# Fitting a helical minibinder to a fungal GSKIP domain

An aspartate lies on a β-strand of the target, a GSKIP domain-containing protein from Mucorales, placing a negative charge close to the nonpolar side chains of a phenylalanine and a methionine. An 81-residue minibinder was modelled against this surface and then altered step by step. All structures and binding effects described here were predicted by computer, and none was measured at the bench.

Target sequence: MRFGSLSAELDTITKEFDYGIVPGSATVFVRDEVNGIGRLDLTLLEGVMIIIEVTDQGYKVTSCSPLCNVDPALSTAHKVQSHLEQPFESMENLLMTVSPMFRDRFQQALFDKLQSVQQSEQQKSLQPQQQDTTSHSFDDWIN

Starting binder: SPLIIREVEEKVEEILEEMRKLLELPGPVTEEEIEEAKAYLKEAVELLQENPNSSEKAFETYAEIKRIYMILRFKYAAQQQ

Predicted complex (target, then binder):
């Protein structure tokens, strides 16, 4: 059991995968540090809400709720249901297994990072930080 | 455990407040759909209050309320395209 590391891991999960799920949908609703059990929900881009239990045994889906009764929600819900209560070793493996749209977003993110690295190695532009600090001369509230 | 149930209840309250704010915006849902959503939420909250020592019922209530919220949130997001 890891005190403090469970809560930090849960917070990381809600931020790290936002690009590949319904934005802002990941919510931690149980932080049981004593028993080492976390519970969060998120909504897959296919329109399927899942509850994930996080323990030292891994990441497993304990609930699956399609938001509508048509594809791609139905087919994705069936995929999730075939893996209910089966722990995955990572959140990536879980999401890649059940969500084709997550797979697409993951591939896009990887491609974008590779493209960015290739271009910025030739020229790392200092993105002008939208800073007022370059104007140092005087008080601005004269008017 | 009572601490876990309280934690879930706090999250339910947060969702209900976000849903209230969402439903006050002009949007794609009819007054009838709003009334139906309110009726479901009231029933879900009553079940939670009737089972104050069941974490299973608390989790089920949270999931039901969150699902309703996510459905509504999708409708409003689609309207704003």
């Amino acid at each position: 059991m890891r005190f403090g590391s469970l809560s930090a891991e849960l917070d990381t999960i809600t931020k790290e995968f936002d690009y590949g799920i319904v934005p802002g949908s990941a919510t931690v609703f149980v932080r049981d540090e004593v028993n080492g059990i976390g519970r969060l929900d998120l909504t897959l881009l296919e329109g399927v809400m899942i509850i994930i239990e996080v323990t030292d045994q891994g990441y497993k889906v304990t609930s699956c709720s399609p938001l509508c009764n048509v594809d791609p929600a139905l087919s994705t819900a069936h995929k999730v249901q075939s893996h209910l209560e089966q722990p995955f070793e990572s959140m990536e493996n879980l999401l890649m297994t059940v969500s084709p749209m997550f797979r697409d977003r993951f591939q896009q993110a990887l491609f974008d990072k590779l493209q960015s690295v290739q271009q910025s190695e030739q020229q790392k532009s200092l993105q002008p930080q939208q800073q007022d600090t370059t104007s140092h001369s005087f008080d601005d509230w004269i008017n | 455990s009572p601490l876990i149930i309280r934690e879930v209840e706090e999250k339910v309250e947060e969702i209900l407040e976000e849903m209230r704010k969402l439903l006050e915006l002009p949007g794609p849902v009819t007054e009838e759909e709003i009334e139906e959503a309110k009726a479901y939420l009231k029933e879900a909250v009553e079940l939670l209050q009737e089972n104050p020592n069941s974490s299973e019922k608390a989790f089920e209530t949270y999931a039901e309320i969150k699902r309703i919220y996510m459905i509504l949130r999708f409708k409003y997001a689609a309207q704003q395209q």

From helix 1, binder Ile4 rested against target Val30 and Asp32, and binder Lys11 against Phe29. From helix 3, binder Phe59 met target Val30 and Arg39, while Tyr62 and Lys66 converged on the aspartate, Asp41. Farther along, binder Arg67, Met70 and Ile71 gathered around target Leu67, and Arg73 and Phe74 reached the target loop containing Val22 and Pro23. Each mutant was made from, and compared with, the current lead, meaning the best design up to that point.

## The middle of helix 3

The double change Lys66→Asn/Arg73→Leu greatly reduced predicted binding. Binder Lys66 had formed a salt bridge with target Asp41, hydrogen-bonded to Thr27 and lain against Met49, while binder Arg73 had bonded to the backbone of target Pro23. The mutant could not be placed reliably on the target. Lost polar contacts were a plausible cause, but the two changes could not be judged separately.

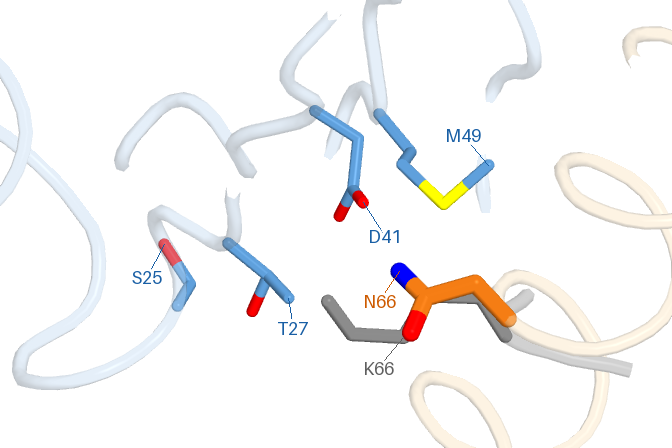
Lys66→Asn, overlaid on the earlier pose, with the old side chain in gray, the new one in orange and target Ser25, Thr27, Asp41 and Met49 in blue. Each close-up shows one of several predicted models, with close polar atoms joined by dashes; the text follows the consensus of the predictions, so the two can differ.

Lys66→Met, made alone, also ranked far worse than the starting design and gave no dependable binding pose. Methionine resembles the long nonpolar stem of lysine but lacks its charged tip. This suggested that the ammonium group, which served target Asp41 and Thr27 at once, was the part that mattered.

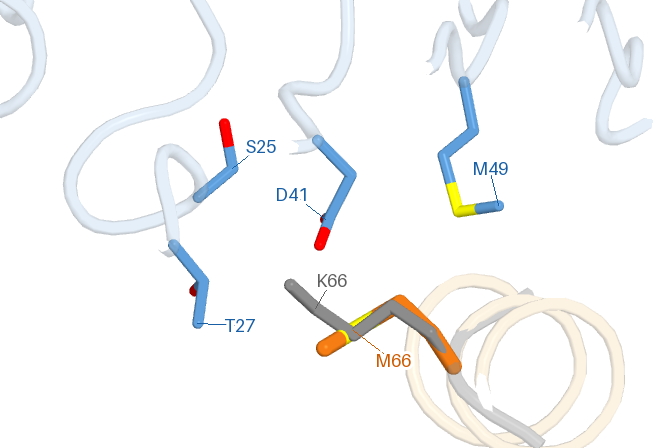
Lys66→Met, overlaid on the earlier pose, with target Ser25, Thr27, Asp41 and Met49.

## An outlying loop and the face of helix 1

With Pro28→Gly, predicted binding was essentially unchanged. Neither residue made lasting contact with the target from this binder loop, so the extra backbone freedom of glycine apparently mattered little. Proline was retained.

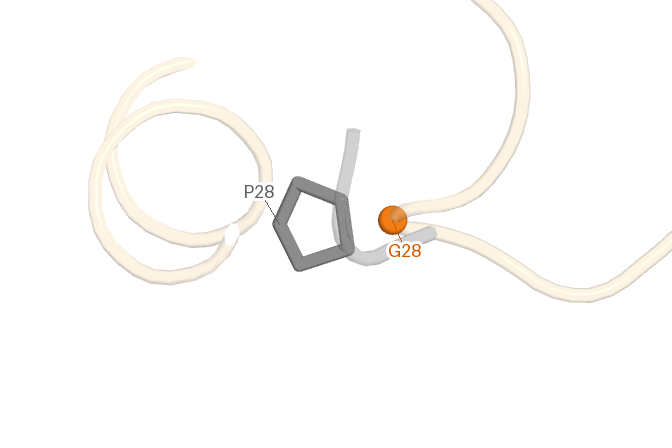
Pro28→Gly, with no target residue near enough to be shown.

Glu7→Gln, in helix 1, raised predicted affinity sharply. The glutamate had only grazed target Phe29, Val30 and Arg31, whereas glutamine settled against Arg31 and hydrogen-bonded to its backbone. Binder Lys11 also gained contact with target Thr27. A neutral amide can both donate and accept hydrogen bonds and is easier to strip of water than a carboxylate, which may explain its fit beside a strand. This mutant became the current lead.

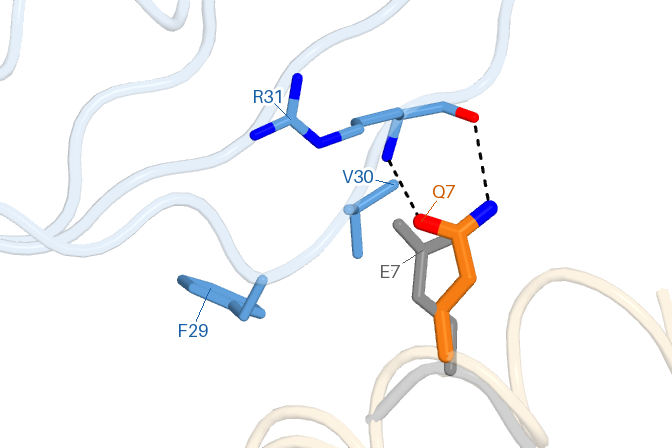
Glu7→Gln beside target Phe29, Val30 and Arg31.

Predicted binding improved with Lys11→Ser/Thr61→Ala, and both changes were carried forward. Binder Lys11 had leaned on target Thr27 and Phe29, but serine merely brushed Phe29, and position 61 in helix 3 had no persistent target contact in either form. Binder Lys66 also lost a hydrogen bond to the backbone of target Ser25, and Arg67 lost contact with target Met49. These losses did not explain the gain. Alanine favors helices more than threonine does, but neither change was tested alone.

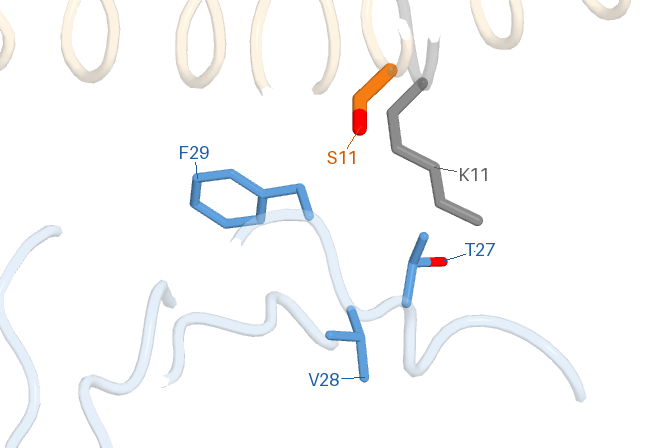
Lys11→Ser beside target Thr27, Val28 and Phe29.

## Along the face of helix 3

The Met70→Asn mutant ranked about level with the current lead and was set aside. Methionine had touched target Thr43 and Leu67, and the shorter asparagine kept only Leu67. Meanwhile binder Tyr62 gained contact with target Ile51, and binder Lys66 lost its hydrogen bond to Thr27. These shifts may have offset one another.

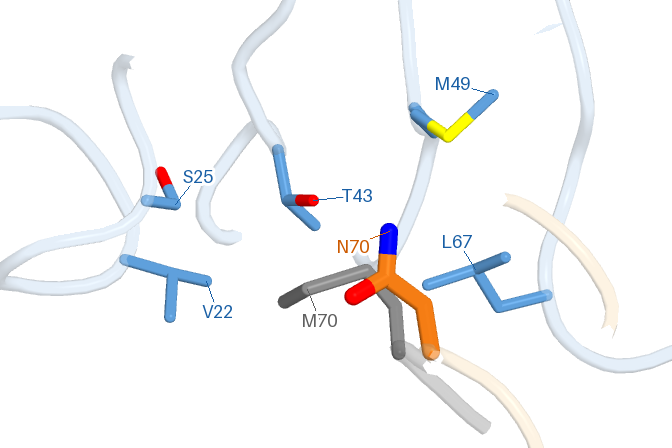
Met70→Asn among target Val22, Ser25, Thr43, Met49 and Leu67.

Reversing a charge with Arg67→Glu made little difference to predicted affinity. Like arginine, glutamate lay against target Ser65, and it added a hydrogen bond to that residue. Positive charge therefore seemed dispensable at binder position 67, although the current lead kept its arginine.

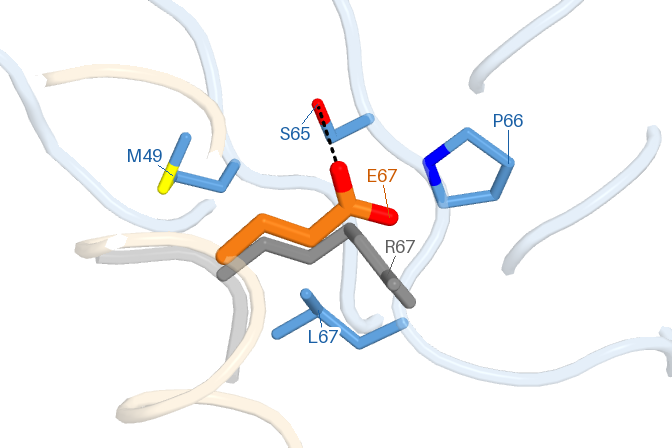
Arg67→Glu near target Met49, Ser65, Pro66 and Leu67.

For Tyr62→Met/Arg67→Lys, predicted binding was much weaker. Binder Tyr62 had pressed against target Phe29 and hydrogen-bonded to Asp41, and Arg67 had touched target Ser65. No trustworthy pose emerged for the mutant. Because position 67 had just tolerated a charge reversal, loss of the tyrosine was the likelier cause, though this pair alone could not establish that.

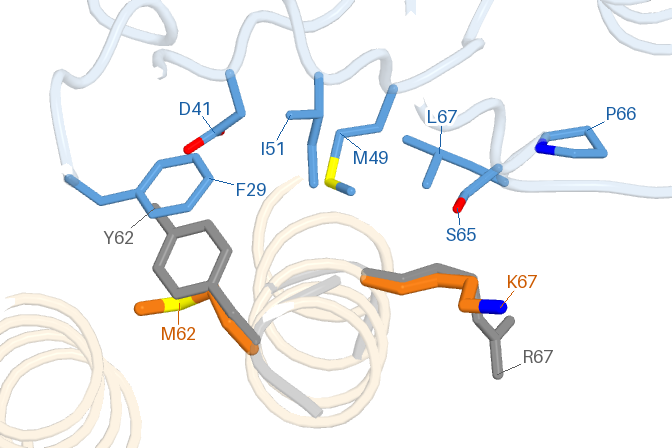
Tyr62→Met/Arg67→Lys, overlaid on the earlier pose, with target residues including Phe29, Asp41, Met49 and Ser65.

## Polar contacts with the target strands

The reversion Gln7→Glu made predicted affinity fall steeply. Like glutamine, the glutamate in this model hydrogen-bonded to the backbone of target Arg31, and it also lay against Val30 and Arg31, while binder Phe59 lost contact with target Phe29. A backbone bond alone was evidently not enough. The cost of holding a negative charge against the strand may have outweighed it.

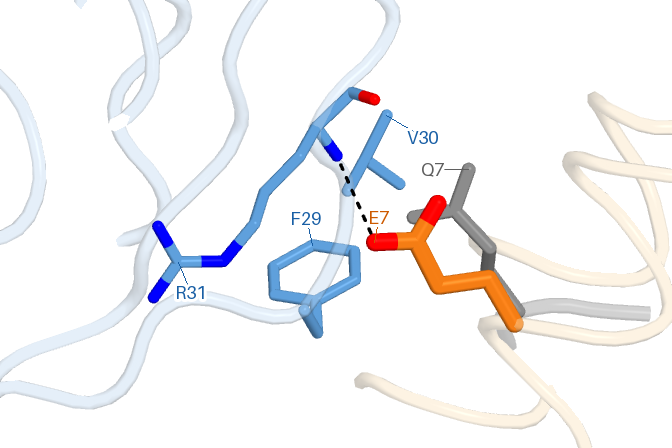
Gln7→Glu beside target Phe29, Val30 and Arg31.

Lys66→Thr ranked far below the current lead. The binder adopted a different pose, in which the lysine's contacts with target Thr27, Asp41 and Met49 gave way to a glancing approach of threonine to Glu16. Short and uncharged, threonine presumably could not anchor helix 3 over the aspartate.

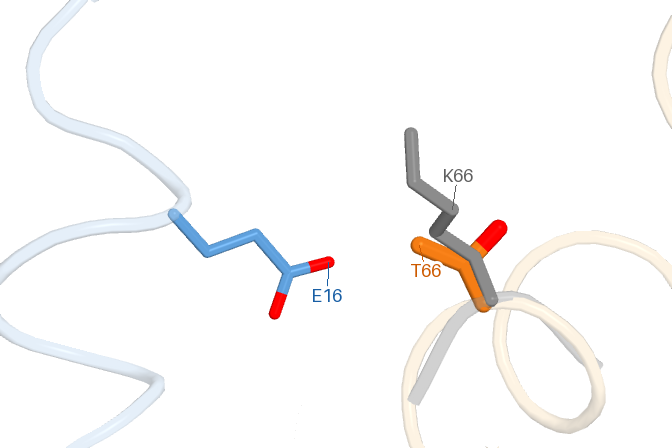
Lys66→Thr near target Glu16, with the old binder overlaid on the new pose.

## The end of helix 3

Phe74→Leu gave stronger predicted binding and joined the current lead. Although the phenylalanine had touched target Val22 in the starting design, it no longer held any consistent contact, and leucine only skimmed Val22 and Leu67. A smaller nonpolar side chain may sit more easily beside these target loops, but such light contacts offered little explanation.

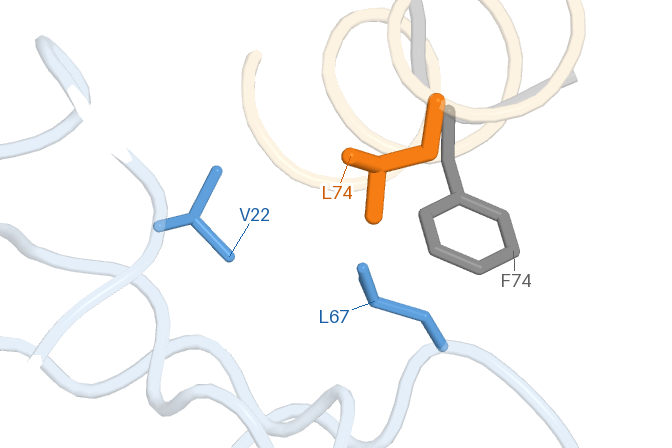
Phe74→Leu near target Val22 and Leu67, with the old binder overlaid on the new pose.

## The center of the site and its flanks

On its own, Tyr62→Met greatly reduced predicted binding. Methionine preserved contact with target Phe29 but lost both the packing and the hydrogen bond with Asp41. A new contact between binder Arg67 and target Leu67 did not compensate. Nonpolar bulk thus appeared to do only part of the tyrosine's job.

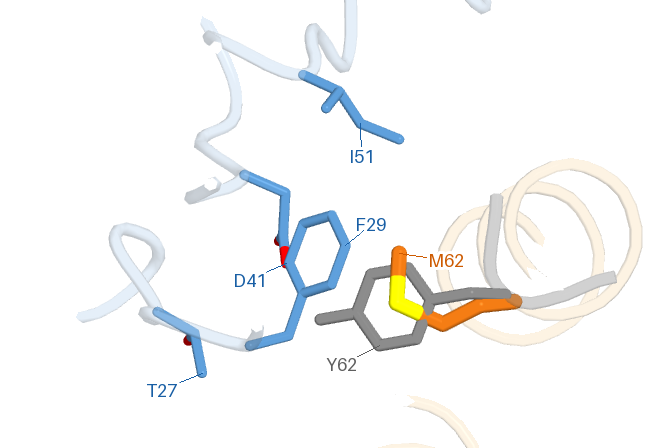
Tyr62→Met among target Thr27, Phe29, Asp41 and Ile51.

After the change Gln7→Leu in helix 1, predicted affinity fell a long way. Leucine is close to glutamine in size, but its side chain cannot hydrogen-bond to the backbone of target Arg31, and it made only faint contact with Phe29, Val30 and Arg31. Binder Arg67 gained a bond to the backbone of target Pro66, evidently too little to make up the loss.

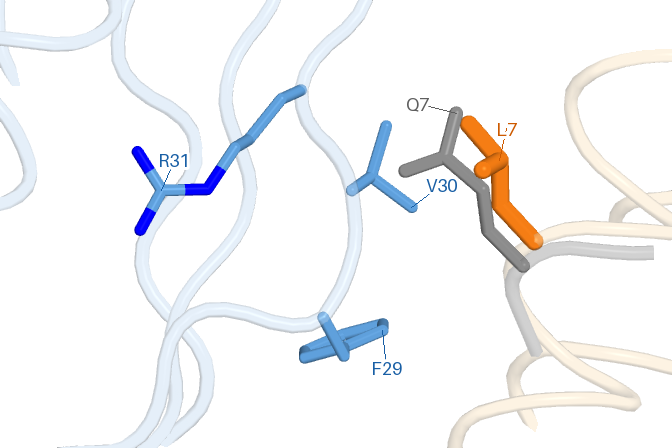
Gln7→Leu beside target Phe29, Val30 and Arg31.

Arg67→Ser/Ile71→Val left predicted binding about where it had been. Binder position 67 exchanged contact with target Ser65 for contact with Met49, and valine reached Leu67 as isoleucine had. This stretch of helix 3 seemed to tolerate smaller side chains, but the changes were not kept.

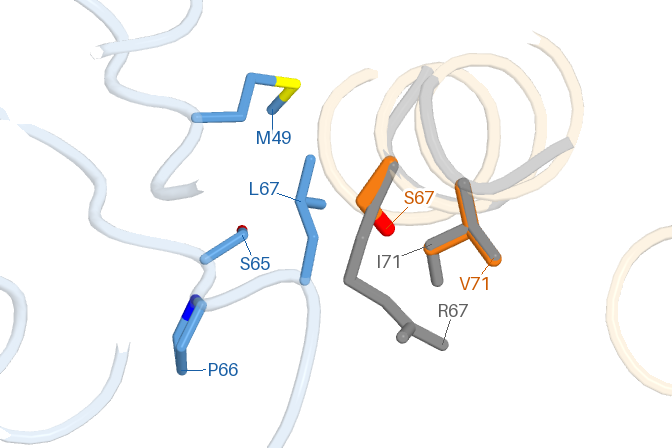
Arg67→Ser/Ile71→Val near target Met49, Ser65, Pro66 and Leu67.

The helix 1 mutant Gln7→Leu/Arg20→Glu ranked far worse than the current lead. Leucine again gave up the bond to the target Arg31 backbone and scarcely reached the strand, while binder position 20 had no stable target contact before or after. Since leucine alone had caused a large drop, it probably sufficed to explain this one.

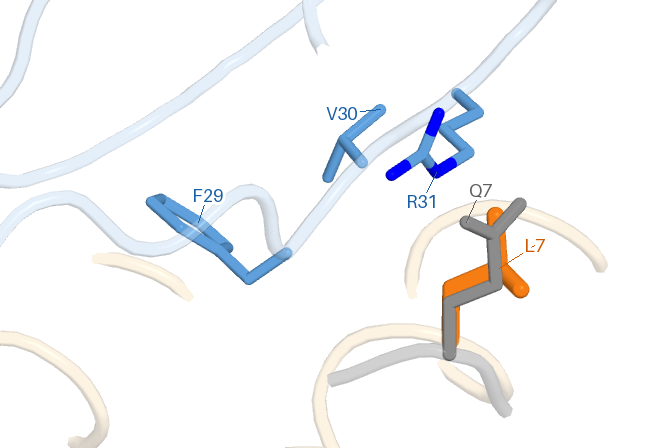
Gln7→Leu in the double mutant, with target Phe29, Val30 and Arg31.

Gln7→Lys/Leu16→Lys weakened predicted binding severely. Binder Lys7 lacked the backbone bond to target Arg31 and only brushed Phe29, and binder Ile4 lost its contact with Val30. Neither residue at position 16 engaged the target, though replacing a leucine there could have disturbed the binder's own packing. The result fitted a preference for glutamine at position 7 without isolating it.

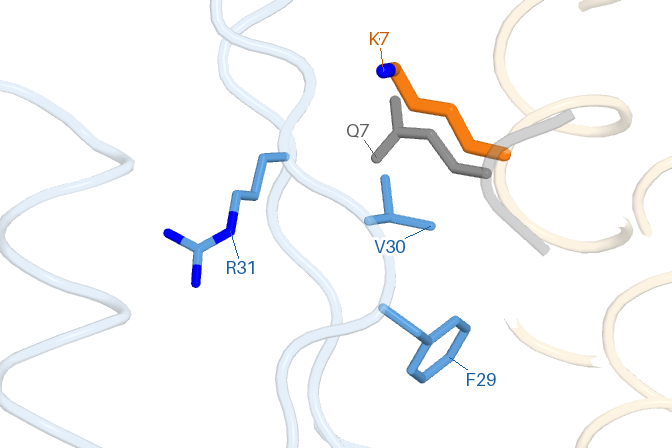
Gln7→Lys beside target Phe29, Val30 and Arg31.

With Tyr62→Arg in helix 3, predicted affinity dropped markedly. Arginine kept contact with target Phe29 and replaced the tyrosine's hydrogen bond to Asp41 with a salt bridge, but the pose shifted. Binder Val45 now met target Thr27, and binder Gln49 and Lys66 bonded to the backbones of target Val28 and Ser25, respectively. In exchange, binder Ile4 left target Val30, Gln7 lost its bond to Arg31, and Phe59 left Arg39. The new salt bridge apparently came at the expense of a better overall fit.

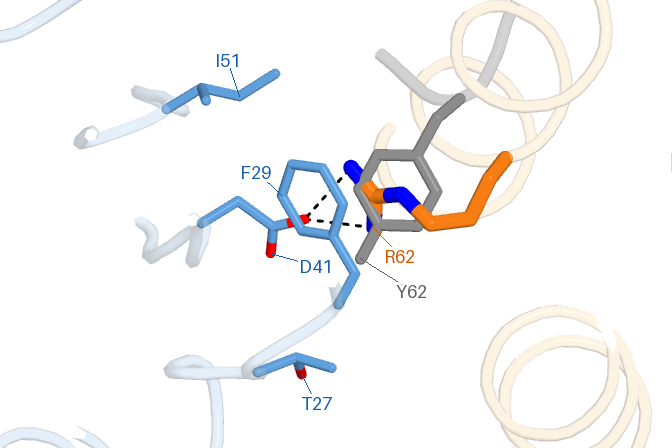
Tyr62→Arg among target Thr27, Phe29, Asp41 and Ile51.

## The interface as a whole

The best design carried Glu7→Gln/Lys11→Ser/Thr61→Ala/Phe74→Leu. It ranked far better than the starting binder, and its interface was predicted with confidence.

Final binder: SPLIIRQVEESVEEILEEMRKLLELPGPVTEEEIEEAKAYLKEAVELLQENPNSSEKAFEAYAEIKRIYMILRLKYAAQQQ

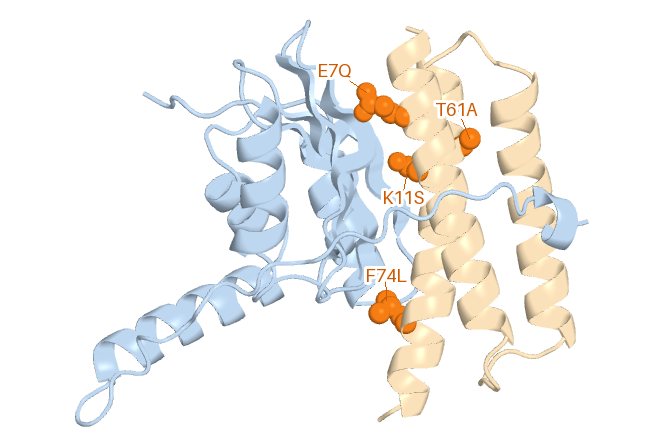
The final complex, with the target in pale blue, the binder in pale orange and the side chains that differ from the start as orange spheres.

The predictions favored a binder built around three side chains. Lysine at position 66 offered a long, positively charged reach to target Asp41 and Thr27 while lying against Met49. Tyrosine at position 62 supplied a ring for target Phe29 and a hydroxyl for Asp41. Glutamine at position 7 presented a neutral amide to the backbone of target Arg31.

Around them, nonpolar binder residues covered the target surface: Ile4 at Val30, Phe59 at Phe29 and Arg39, and Met70 and Ile71 at Leu67. Binder Arg73 bonded to the backbone of target Pro23, but its contribution, like those of Ile4 and Phe59, was never tested separately. Binder positions 67, 70 and 71 tolerated the replacements tried, leucine was preferred to phenylalanine at 74, and Ser11 and Ala61 were favored as a pair.

The changes to avoid, according to the predictions, were an uncharged residue at binder position 66, methionine or arginine at 62, and a charged or purely nonpolar side chain at 7, even when the replacement kept a polar contact with the same target residue.